# Side-chain replacements in an antibody against a MoaD family protein

The surface covered by this antibody lay across several strands and the adjoining loops of a MoaD family protein from Halobacteria. It mixed exposed hydrophobic side chains with arginine, lysine and histidine. The target sequence may represent one domain of the protein.

Target sequence: MEIECVFFGPIQEATGTKATALTIEPGTTVAELITDLTAEYEGLEERLLTDSGEIRDSLVFTVNKRHIRHLEGEATELSDGDTVRITTSIQGG

Starting antibody Fv: VH: QVQLKESGPGLVAPSQSLSITCTVSGFSLTSYDGNWVRQPPEKGLEWLGMISRGGTTSYNSALKSRLSITKDNSKSQVFLKMNSLQTDDTARYYCAMSSPFGVDYYWGQGTLVTVSA VL: NIMMTQSPSSLAVSAGEKVTMSCKSSQSLYLRAIDSDLLAWYQQKPGQSPKLLIYWAENRISGVPDRFTGSGSGTDFTLTINSVQTEDLAVYYCHQTGTLQTFGGGTKLEIK

Here is the predicted structure of the unmutated complex.
């Protein structure tokens, strides 16, 4: 399966790119995607996860324009052709 | 298990000040914005203002001179103060917690404030 | 401030009928970071607090029946109830959740 990840703001700065395409196995979850992304991009883990490994409250993580908190959260399964968007609500201070 | 509870005076004389406390459980005030919204009897909703998760305030421009919103993160409380009440300030006052970009918006039951001589 | 205009102000329909109501904003609610509009729909039943139905113009909150559909973008938005039930008696508000939040004036739905 193929998906697209789109990055904004501080997340885009950490990845160094606006978007990337990924080939994933059927049944891949958001949790597994986060593992793959953090392995690929140095410095991304600290932007996405707390020290305890939880998704940061400031993070806006969507699948096809739907926020994962209104899906299955980290257990949300991805499908072929999905668009994942990752940004943060933290405003510059 | 999220709960918001407004506690206010019920009756206020004209020209006096209103103070309402919103007590929040199930949310961290460092992760959600605290909003105040009012609704006069038989009328629509009016946003009054908010205090962000980081402590920045913003107010309805028509009411800004009379409003102050503060919070105490450790007590899980958000406070509304409104000065110089008049009879047309009679309304049900709601607190509400909002998440980033308005993905969620949770409401208390509201507290009725009547302004009468 | 962004003005939010709802129409009609009220309507009455029979159970099972389709209802469409409009919300217009004085400026675009689109936000590129989320590729979505900062527009919400609320239901307020008599004597109750408002309840969030739809976020980002189109997304139903969990537990909201699929007869409720949000659509539109930019400045023009629509809430549709495809087969109205008697429990849908309420006032419906649109709400822009961006800069200095504002509500529409509401659309009162009555069941004949």
């Amino acid at each position: 399966m193929e998906i697209e990840c789109v990055f904004f703001g501080p997340i885009q700065e950490a990845t160094g790119t606006k978007a990337t395409a990924l080939t994933i196995e059927p049944g891949t979850t958001v949790a597994e995607l986060i593992t793959d992304l953090t392995a690929e991009y140095e410095g991304l883990e600290e932007r996405l996860l707390t020290d305890s490994g939880e998704i940061r409250d400031s993070l806006v993580f969507t699948v096809n324009k739907r926020h994962i908190r209104h899906l299955e959260g980290e257990a949300t399964e991805l499908s072929d052709g999905d668009t994942v968007r990752i940004t943060t609500s933290i405003q510059g201070g | 298990q999220v709960q918001l509870k407004e506690s206010g005076p019920g009756l206020v004389a004209p020209s006096q000040s209103l103070s309402i406390t919103c007590t929040v459980s199930g949310f961290s005030l460092t992760s959600y914005d605290g909003n105040w919204v009012r609704q006069p009897p038989e009328k629509g909703l009016e946003w009054l203002g908010m205090i962000s998760r980081g402590g920045t305030t913003s107010y309805n421009s028509a009411l800004k001179s009379r409003l102050s919103i503060t919070k105490d993160n450790s007590k899980s409380q958000v406070f509304l103060k409104m000065n110089s009440l008049q009879t047309d300030d009679t309304a049900r006052y709601y607190c509400a917690m909002s998440s980033p970009f308005g993905v969620d918006y949770y409401w208390g039951q509201g507290t009725l404030v009547t302004v009468s001589a | 401030n962004i003005m939010m205009t709802q129409s009609p102000s009220s309507l009455a329909v029979s159970a099972g009928e389709k209802v469409t109501m409009s919300c217009k904003s004085s400026q675009s609610l689109y936000l590129r970071a989320i590729d979505s509009d900062l527009l919400a729909w609320y239901q307020q039943k008599p004597g109750q607090s408002p309840k969030l139905l739809i976020y980002w113009a189109e997304n139903r909150i969990s537990g909201v029946p699929d007869r409720f559909t949000g659509s539109g973008s930019g400045t023009d938005f629509t809430l549709t109830i495809n087969s109205v039930q008697t429990e849908d008696l309420a006032v419906y508000y649109c709400h822009q959740t961006g800069t200095l939040q504002t509500f529409g004036g509401g659309t009162k739905l009555e069941i004949k």

The prefixes H: and L: mark the antibody's heavy and light chains, each numbered sequentially, and residues without a prefix belong to the target. All structures and binding outcomes were computed, and none was measured. Each design was built from, and compared with, the best one so far, called the working design.

## Design 1: H:G54D/H:F101M

H:G54D/H:F101M was predicted to improve binding. In CDR-H3, methionine packed against V60 and S89 as phenylalanine had, so a flexible chain could stand in for the ring. H:54, in CDR-H2, had no stable contact before or after, and H:R53 lost its hydrogen bond to S89. These contacts did not explain the gain. Both replacements entered the working design.

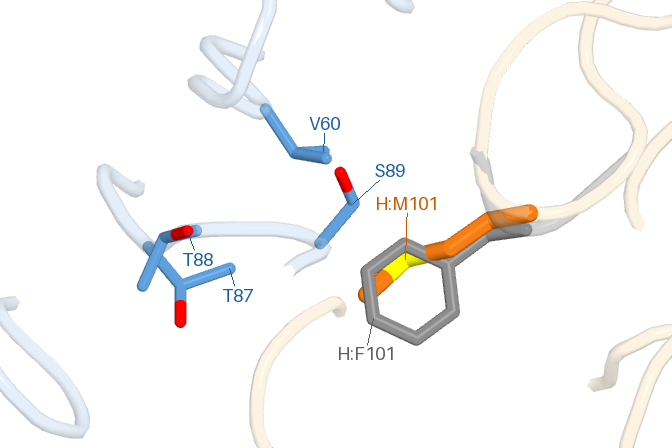
H:F101M beside target V60, T87, T88 and S89, with the old side chain in gray, the new one in orange and target residues in blue. Dashes in these pictures mark polar contacts in a single prediction; the text follows the consensus of the predictions, so the two can differ.

## Design 2: L:W56E

L:W56E was expected to reduce affinity sharply, and it was rejected. This CDR-L2 tryptophan had rested against V60, T62, K65 and H67. With glutamate, no reliable binding arrangement emerged. A broad ring probably covered this patch in a way that a smaller, charged side chain could not, even with a lysine nearby.

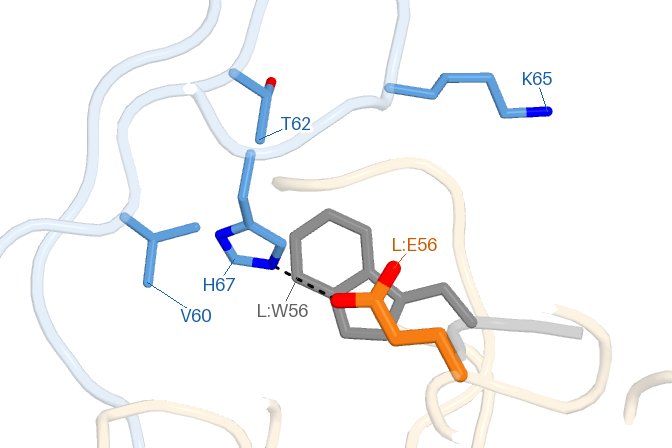
L:W56E with target V60, T62, K65 and H67.

## Design 3: L:I34A/L:D35F

L:I34A/L:D35F gave a far poorer predicted binder and was discarded. In CDR-L1, L:I34 had only grazed V60, K65 and R85, whereas L:D35 had formed salt bridges with K65 and R85. The new complex could not be modelled with confidence. Losing the negative charge was a plausible cause, although the alanine may have contributed.

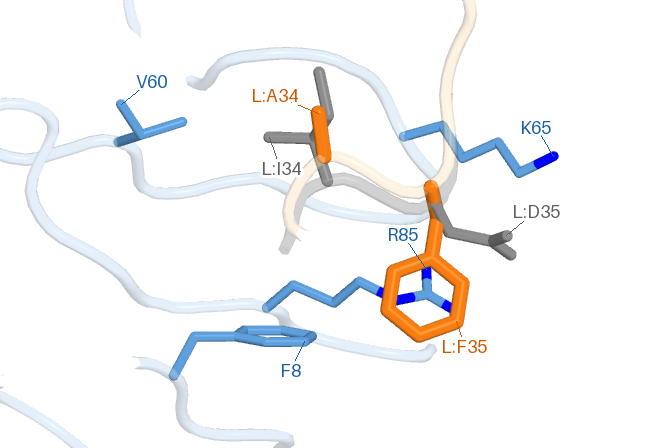
L:I34A/L:D35F with target F8, V60, K65 and R85.

## Design 4: H:Y32D

H:Y32D left predicted binding about the same and was not kept. The CDR-H1 hydrogen bond to R69 became a salt bridge, but H:V103 stopped packing on R69 and L:D35 lost its salt bridge with R85. The gain and losses may have cancelled.

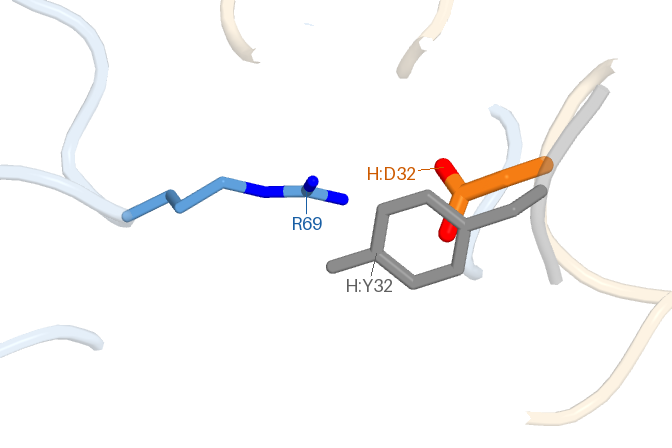
H:Y32D with target R69.

## Design 5: H:T30A/H:D104Y

The predicted effect of H:T30A/H:D104Y was negative, so the pair was dropped. H:30 had no lasting contact in either form. In CDR-H3, H:D104 had made a salt bridge with R69 and a hydrogen bond to H70, and tyrosine kept neither. Neighboring H:V103 also lost its hold on H67, R69 and H70. New contacts, including H:Y105 against R69, apparently did not compensate.

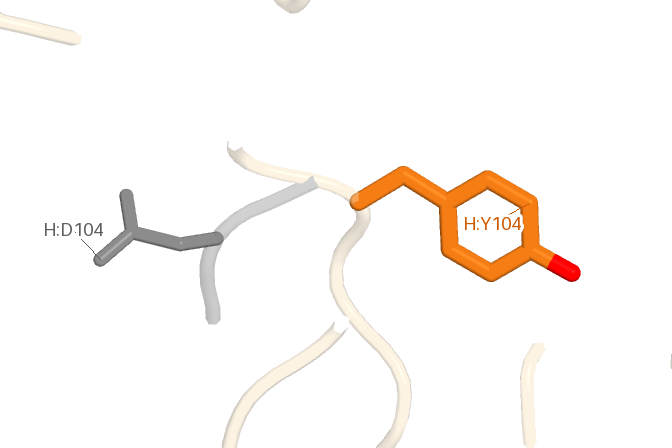
H:D104Y, with the earlier binder superimposed on the new pose and no target residue near enough to draw.

## Design 6: L:A33S

L:A33S made no appreciable difference to predicted affinity, and alanine stayed. Both residues packed against F8 and T87 from CDR-L1, suggesting that a small hydroxyl group fitted here without adding anything useful.

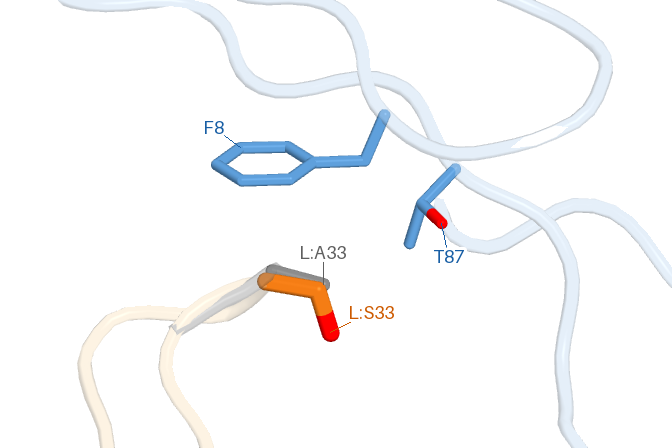
L:A33S with target F8 and T87.

## Design 7: H:D104L/L:A33K

H:D104L/L:A33K was predicted to impair binding and was set aside. The lysine preserved the packing on F8 and T87 and added a hydrogen bond to the T88 backbone. The leucine gave up the aspartate's bonds to R69 and H70, and H:V103 again lost its contacts. The resemblance to design 5 pointed toward H:104, without clearing the lysine.

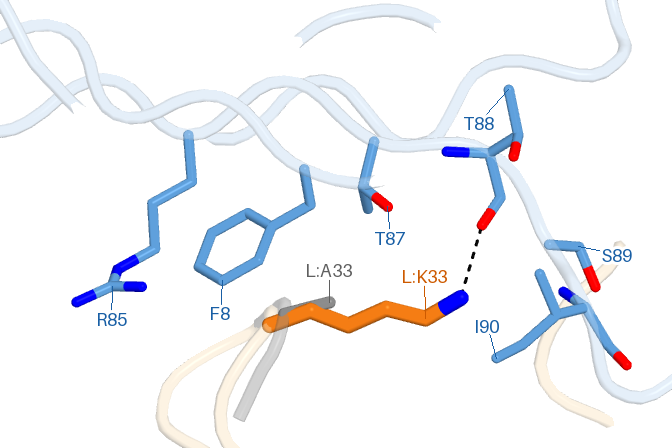
L:A33K with target F8, R85, T87, T88, S89 and I90.

## Design 8: L:R32S

The predicted effect of L:R32S was neutral, and it was not adopted. Arginine and serine alike merely brushed F8 and R85 from CDR-L1, while L:W56 lost its packing on K65. The long, positive side chain seemed to contribute little.

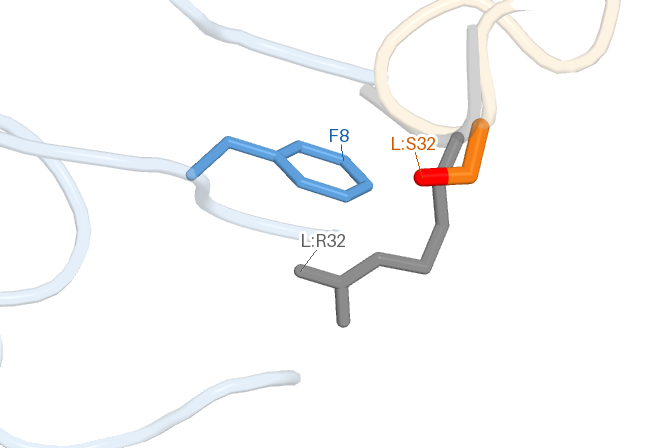
L:R32S with target F8.

## Design 9: L:R32E

L:R32E was expected to enhance affinity and joined the working design. Where arginine had made only glancing contact, glutamate packed on F8, formed a salt bridge with K18 and hydrogen-bonded to R85 through its own backbone. H:R53 regained its bond to S89, although L:D35 lost its salt bridge with R85. Since serine had been neutral, the benefit probably came from supplying a complementary charge, beyond simply removing a positive one.

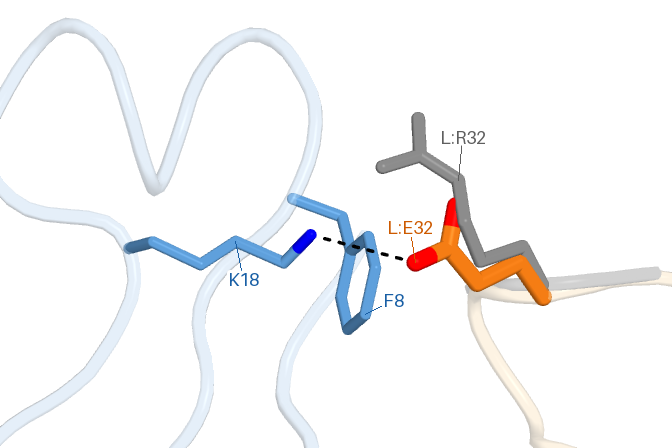
L:R32E with target F8 and K18.

## Design 10: L:L31Q

Predicted binding was essentially unchanged by L:L31Q, and leucine was retained. Neither side chain at this CDR-L1 position engaged the target consistently, which probably explained the indifference to polarity.

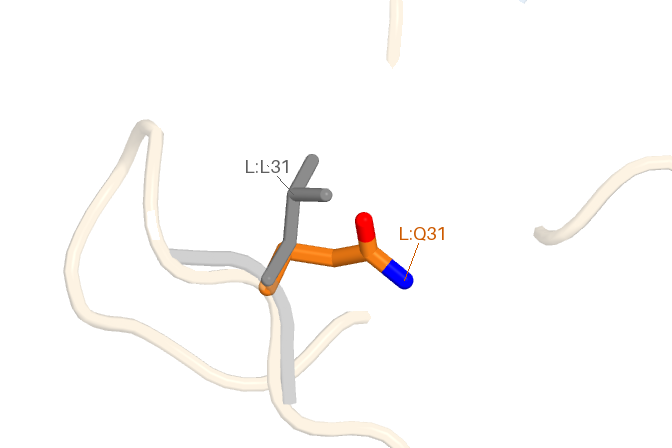
L:L31Q, with no target residue close enough to be shown.

## Design 11: L:N59Y

L:N59Y was predicted to impair binding severely and was rejected. The CDR-L2 asparagine had hydrogen-bonded to the K65 backbone. Tyrosine packed on K65 and R66 instead, and L:Y55 lost its bond to the H67 backbone, though L:D35 recovered its salt bridge with R85. Bulk seemed a poor substitute for well-placed hydrogen bonds along this loop.

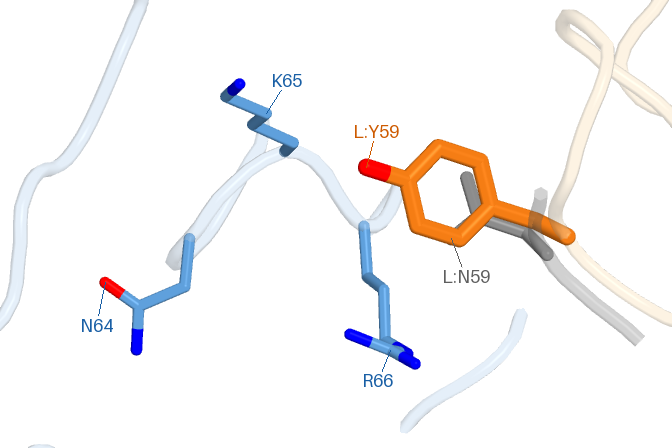
L:N59Y with target N64, K65 and R66.

## Design 12: L:A33S/L:T97S

L:A33S/L:T97S was neither a better nor a poorer predicted binder, and it was not carried forward. L:S33 again matched alanine's packing on F8 and T87, while L:97, in CDR-L3, made no stable contact as threonine or serine.

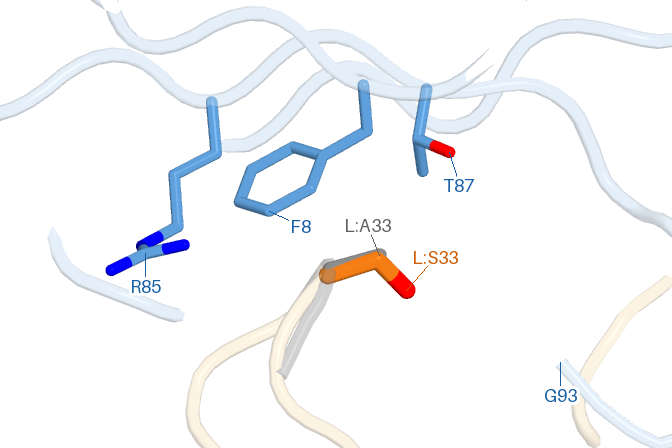
L:A33S with target F8, R85, T87 and G93.

## Design 13: H:D104M/L:Y30F

H:D104M/L:Y30F was expected to reduce affinity and was discarded. L:30, in CDR-L1, had no persistent contact with either ring. Methionine at H:104 lost the bonds to R69 and H70, and H:V103 no longer packed on H67 or R69. H:Y105 picked up contacts with R69 and H70, apparently to insufficient effect. As with tyrosine and leucine, an uncharged H:104 accompanied a predicted loss, though always alongside another replacement.

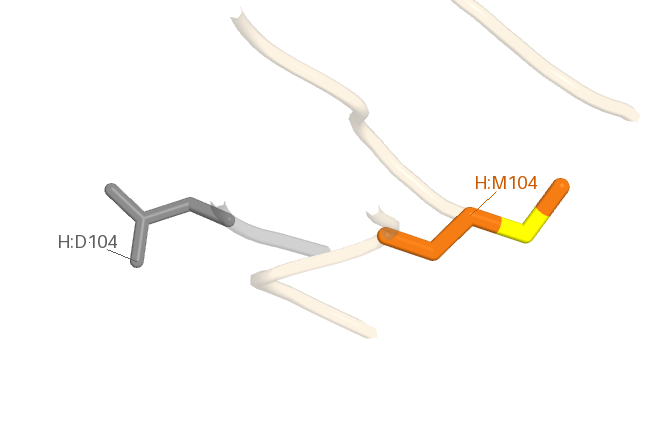
H:D104M, with the previous binder overlaid on the new pose and no target residue within drawing range.

## Design 14: H:D54H/L:D35W

The predicted effect of H:D54H/L:D35W was strongly negative, and neither was kept. H:54 lost only a faint contact with Q91. Tryptophan at L:35 still packed on K65 and R85 and made a backbone hydrogen bond to K65, but the salt bridge with K65 vanished. So did the L:E32 salt bridge with K18 and the packing of L:A33 on T87. Together with design 3, this suggested that an aromatic ring could not replace the aspartate.

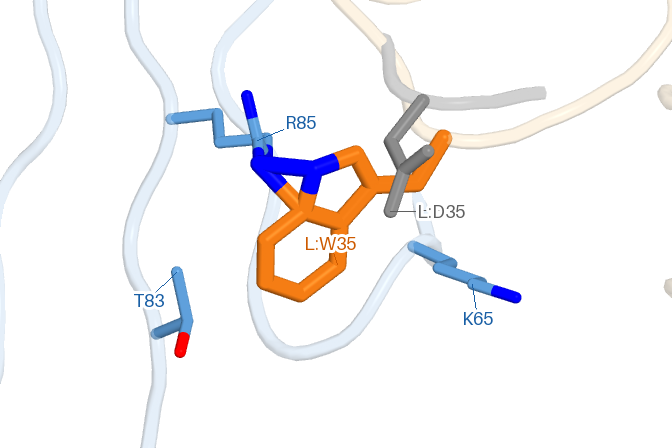
L:D35W with target K65, T83 and R85.

## Design 15: H:S31Y/H:D54F

H:S31Y/H:D54F yielded a poorer predicted binder and was dropped. In CDR-H1, tyrosine kept the packing on D57 but traded serine's hydrogen bond to D57 for one to R69. Phenylalanine at H:54 lost the light touch on Q91. Either change could have been responsible.

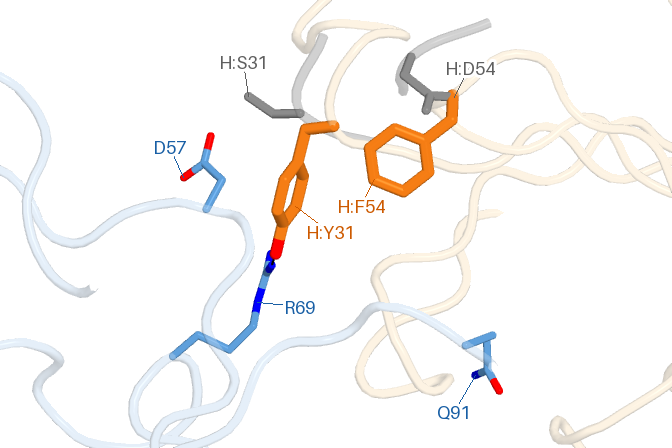
H:S31Y/H:D54F with target D57, R69 and Q91.

## Design 16: L:Y55E

L:Y55E was predicted to impair binding and was not retained. This framework tyrosine had packed on H67 and H70 and hydrogen-bonded to the H67 backbone. Glutamate formed a salt bridge with R69 and a hydrogen bond to H70 but let go of H67. H:Y32 and H:V103 also lost their contacts with R69, and H:V103 its packing on H67. The new charge pair apparently cost more than it supplied.

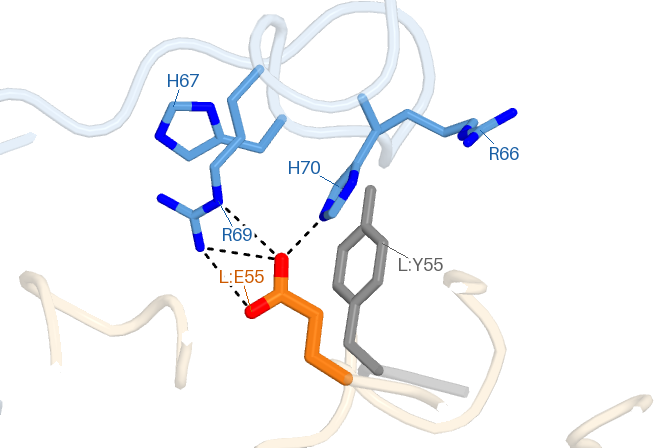
L:Y55E with target R66, H67, R69 and H70.

## Design 17: H:S99L/L:T97S

H:S99L/L:T97S was predicted to improve binding, and both entered the working design. In CDR-H3, serine had scarcely reached R69, whereas leucine packed against it, as the arginine's long aliphatic stem allows. H:D104 gained packing on R69 and H70 while losing its hydrogen bond to H70. H:Y106 replaced H:Y32 in hydrogen-bonding to R69, and H:M101 left V60. L:S97 only skimmed G93. The leucine was the likelier contributor, but it was never tested alone.

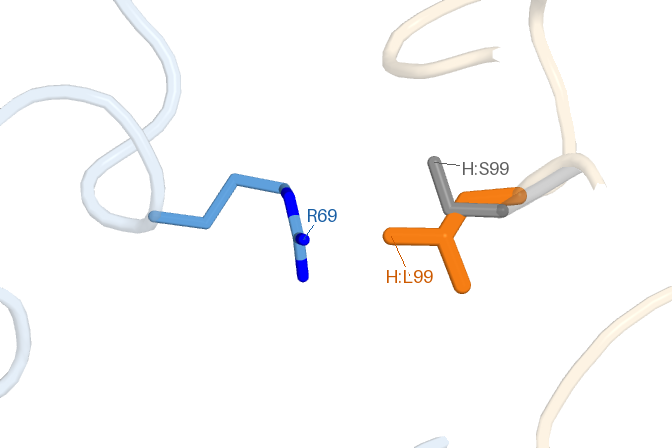
H:S99L with target R69.

## Design 18: L:Y55F

L:Y55F was expected to reduce affinity greatly, so tyrosine stayed. Phenylalanine still packed on H70 but lost both the packing and the backbone hydrogen bond at H67. Although H:M101 and L:W56 gained contact with V60, CDR-H3 lost packing on S89, R69 and H70. Since glutamate had also released H67, the ring and hydroxyl together seemed necessary to hold that residue.

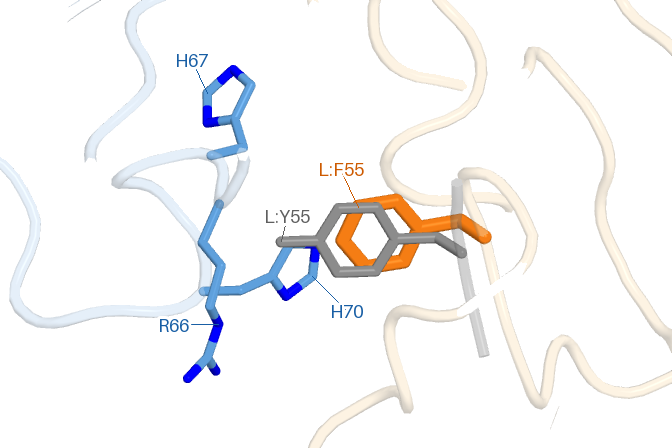
L:Y55F with target R66, H67 and H70.

## The resulting antibody

Design 17 was the best overall, carrying H:G54D/H:S99L/H:F101M/L:R32E/L:T97S. It was a far better predicted binder than the starting antibody, and its interface was modelled with confidence.

Final sequence: VH: QVQLKESGPGLVAPSQSLSITCTVSGFSLTSYDGNWVRQPPEKGLEWLGMISRDGTTSYNSALKSRLSITKDNSKSQVFLKMNSLQTDDTARYYCAMSLPMGVDYYWGQGTLVTVSA VL: NIMMTQSPSSLAVSAGEKVTMSCKSSQSLYLEAIDSDLLAWYQQKPGQSPKLLIYWAENRISGVPDRFTGSGSGTDFTLTINSVQTEDLAVYYCHQSGTLQTFGGGTKLEIK

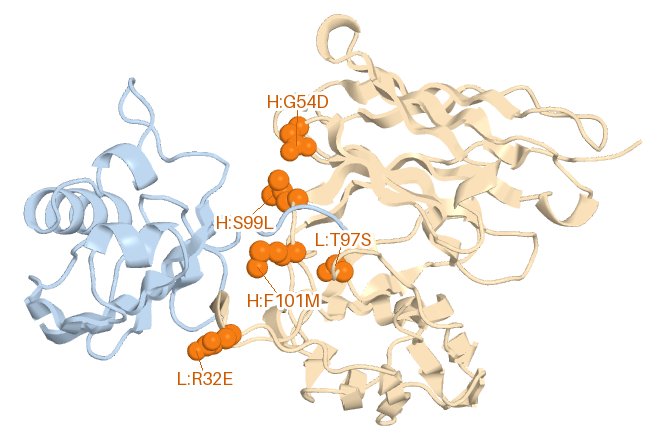
The whole final complex, with the target in pale blue, the binder in pale orange and side chains that differ from the start as orange spheres.

## What the predictions favored

The predictions favored acidic side chains facing the target's basic residues: L:E32 at K18, L:D35 at K65 and R85, and H:D104 at R69. Placement mattered, since an added acid was neutral at H:32 and unfavorable at L:55 and L:56.

Around T62 and the K65–H70 loop, they favored tryptophan at L:56 for broad packing, with tyrosine at L:55 and asparagine at L:59 bonding to the target backbone. Nonpolar CDR-H3 residues completed the interface, with H:L99 against R69, H:V103 against H67 and R69, and H:P100 and H:M101 against S89. Alanine or serine served equally at L:33, beside F8 and T87.

The changes to avoid were removing the ring at L:56 or the hydroxyl at L:55, and putting a bulky ring at L:59. On the evidence of paired replacements, so was exchanging the aspartate at L:35 or H:104 for a large, uncharged side chain.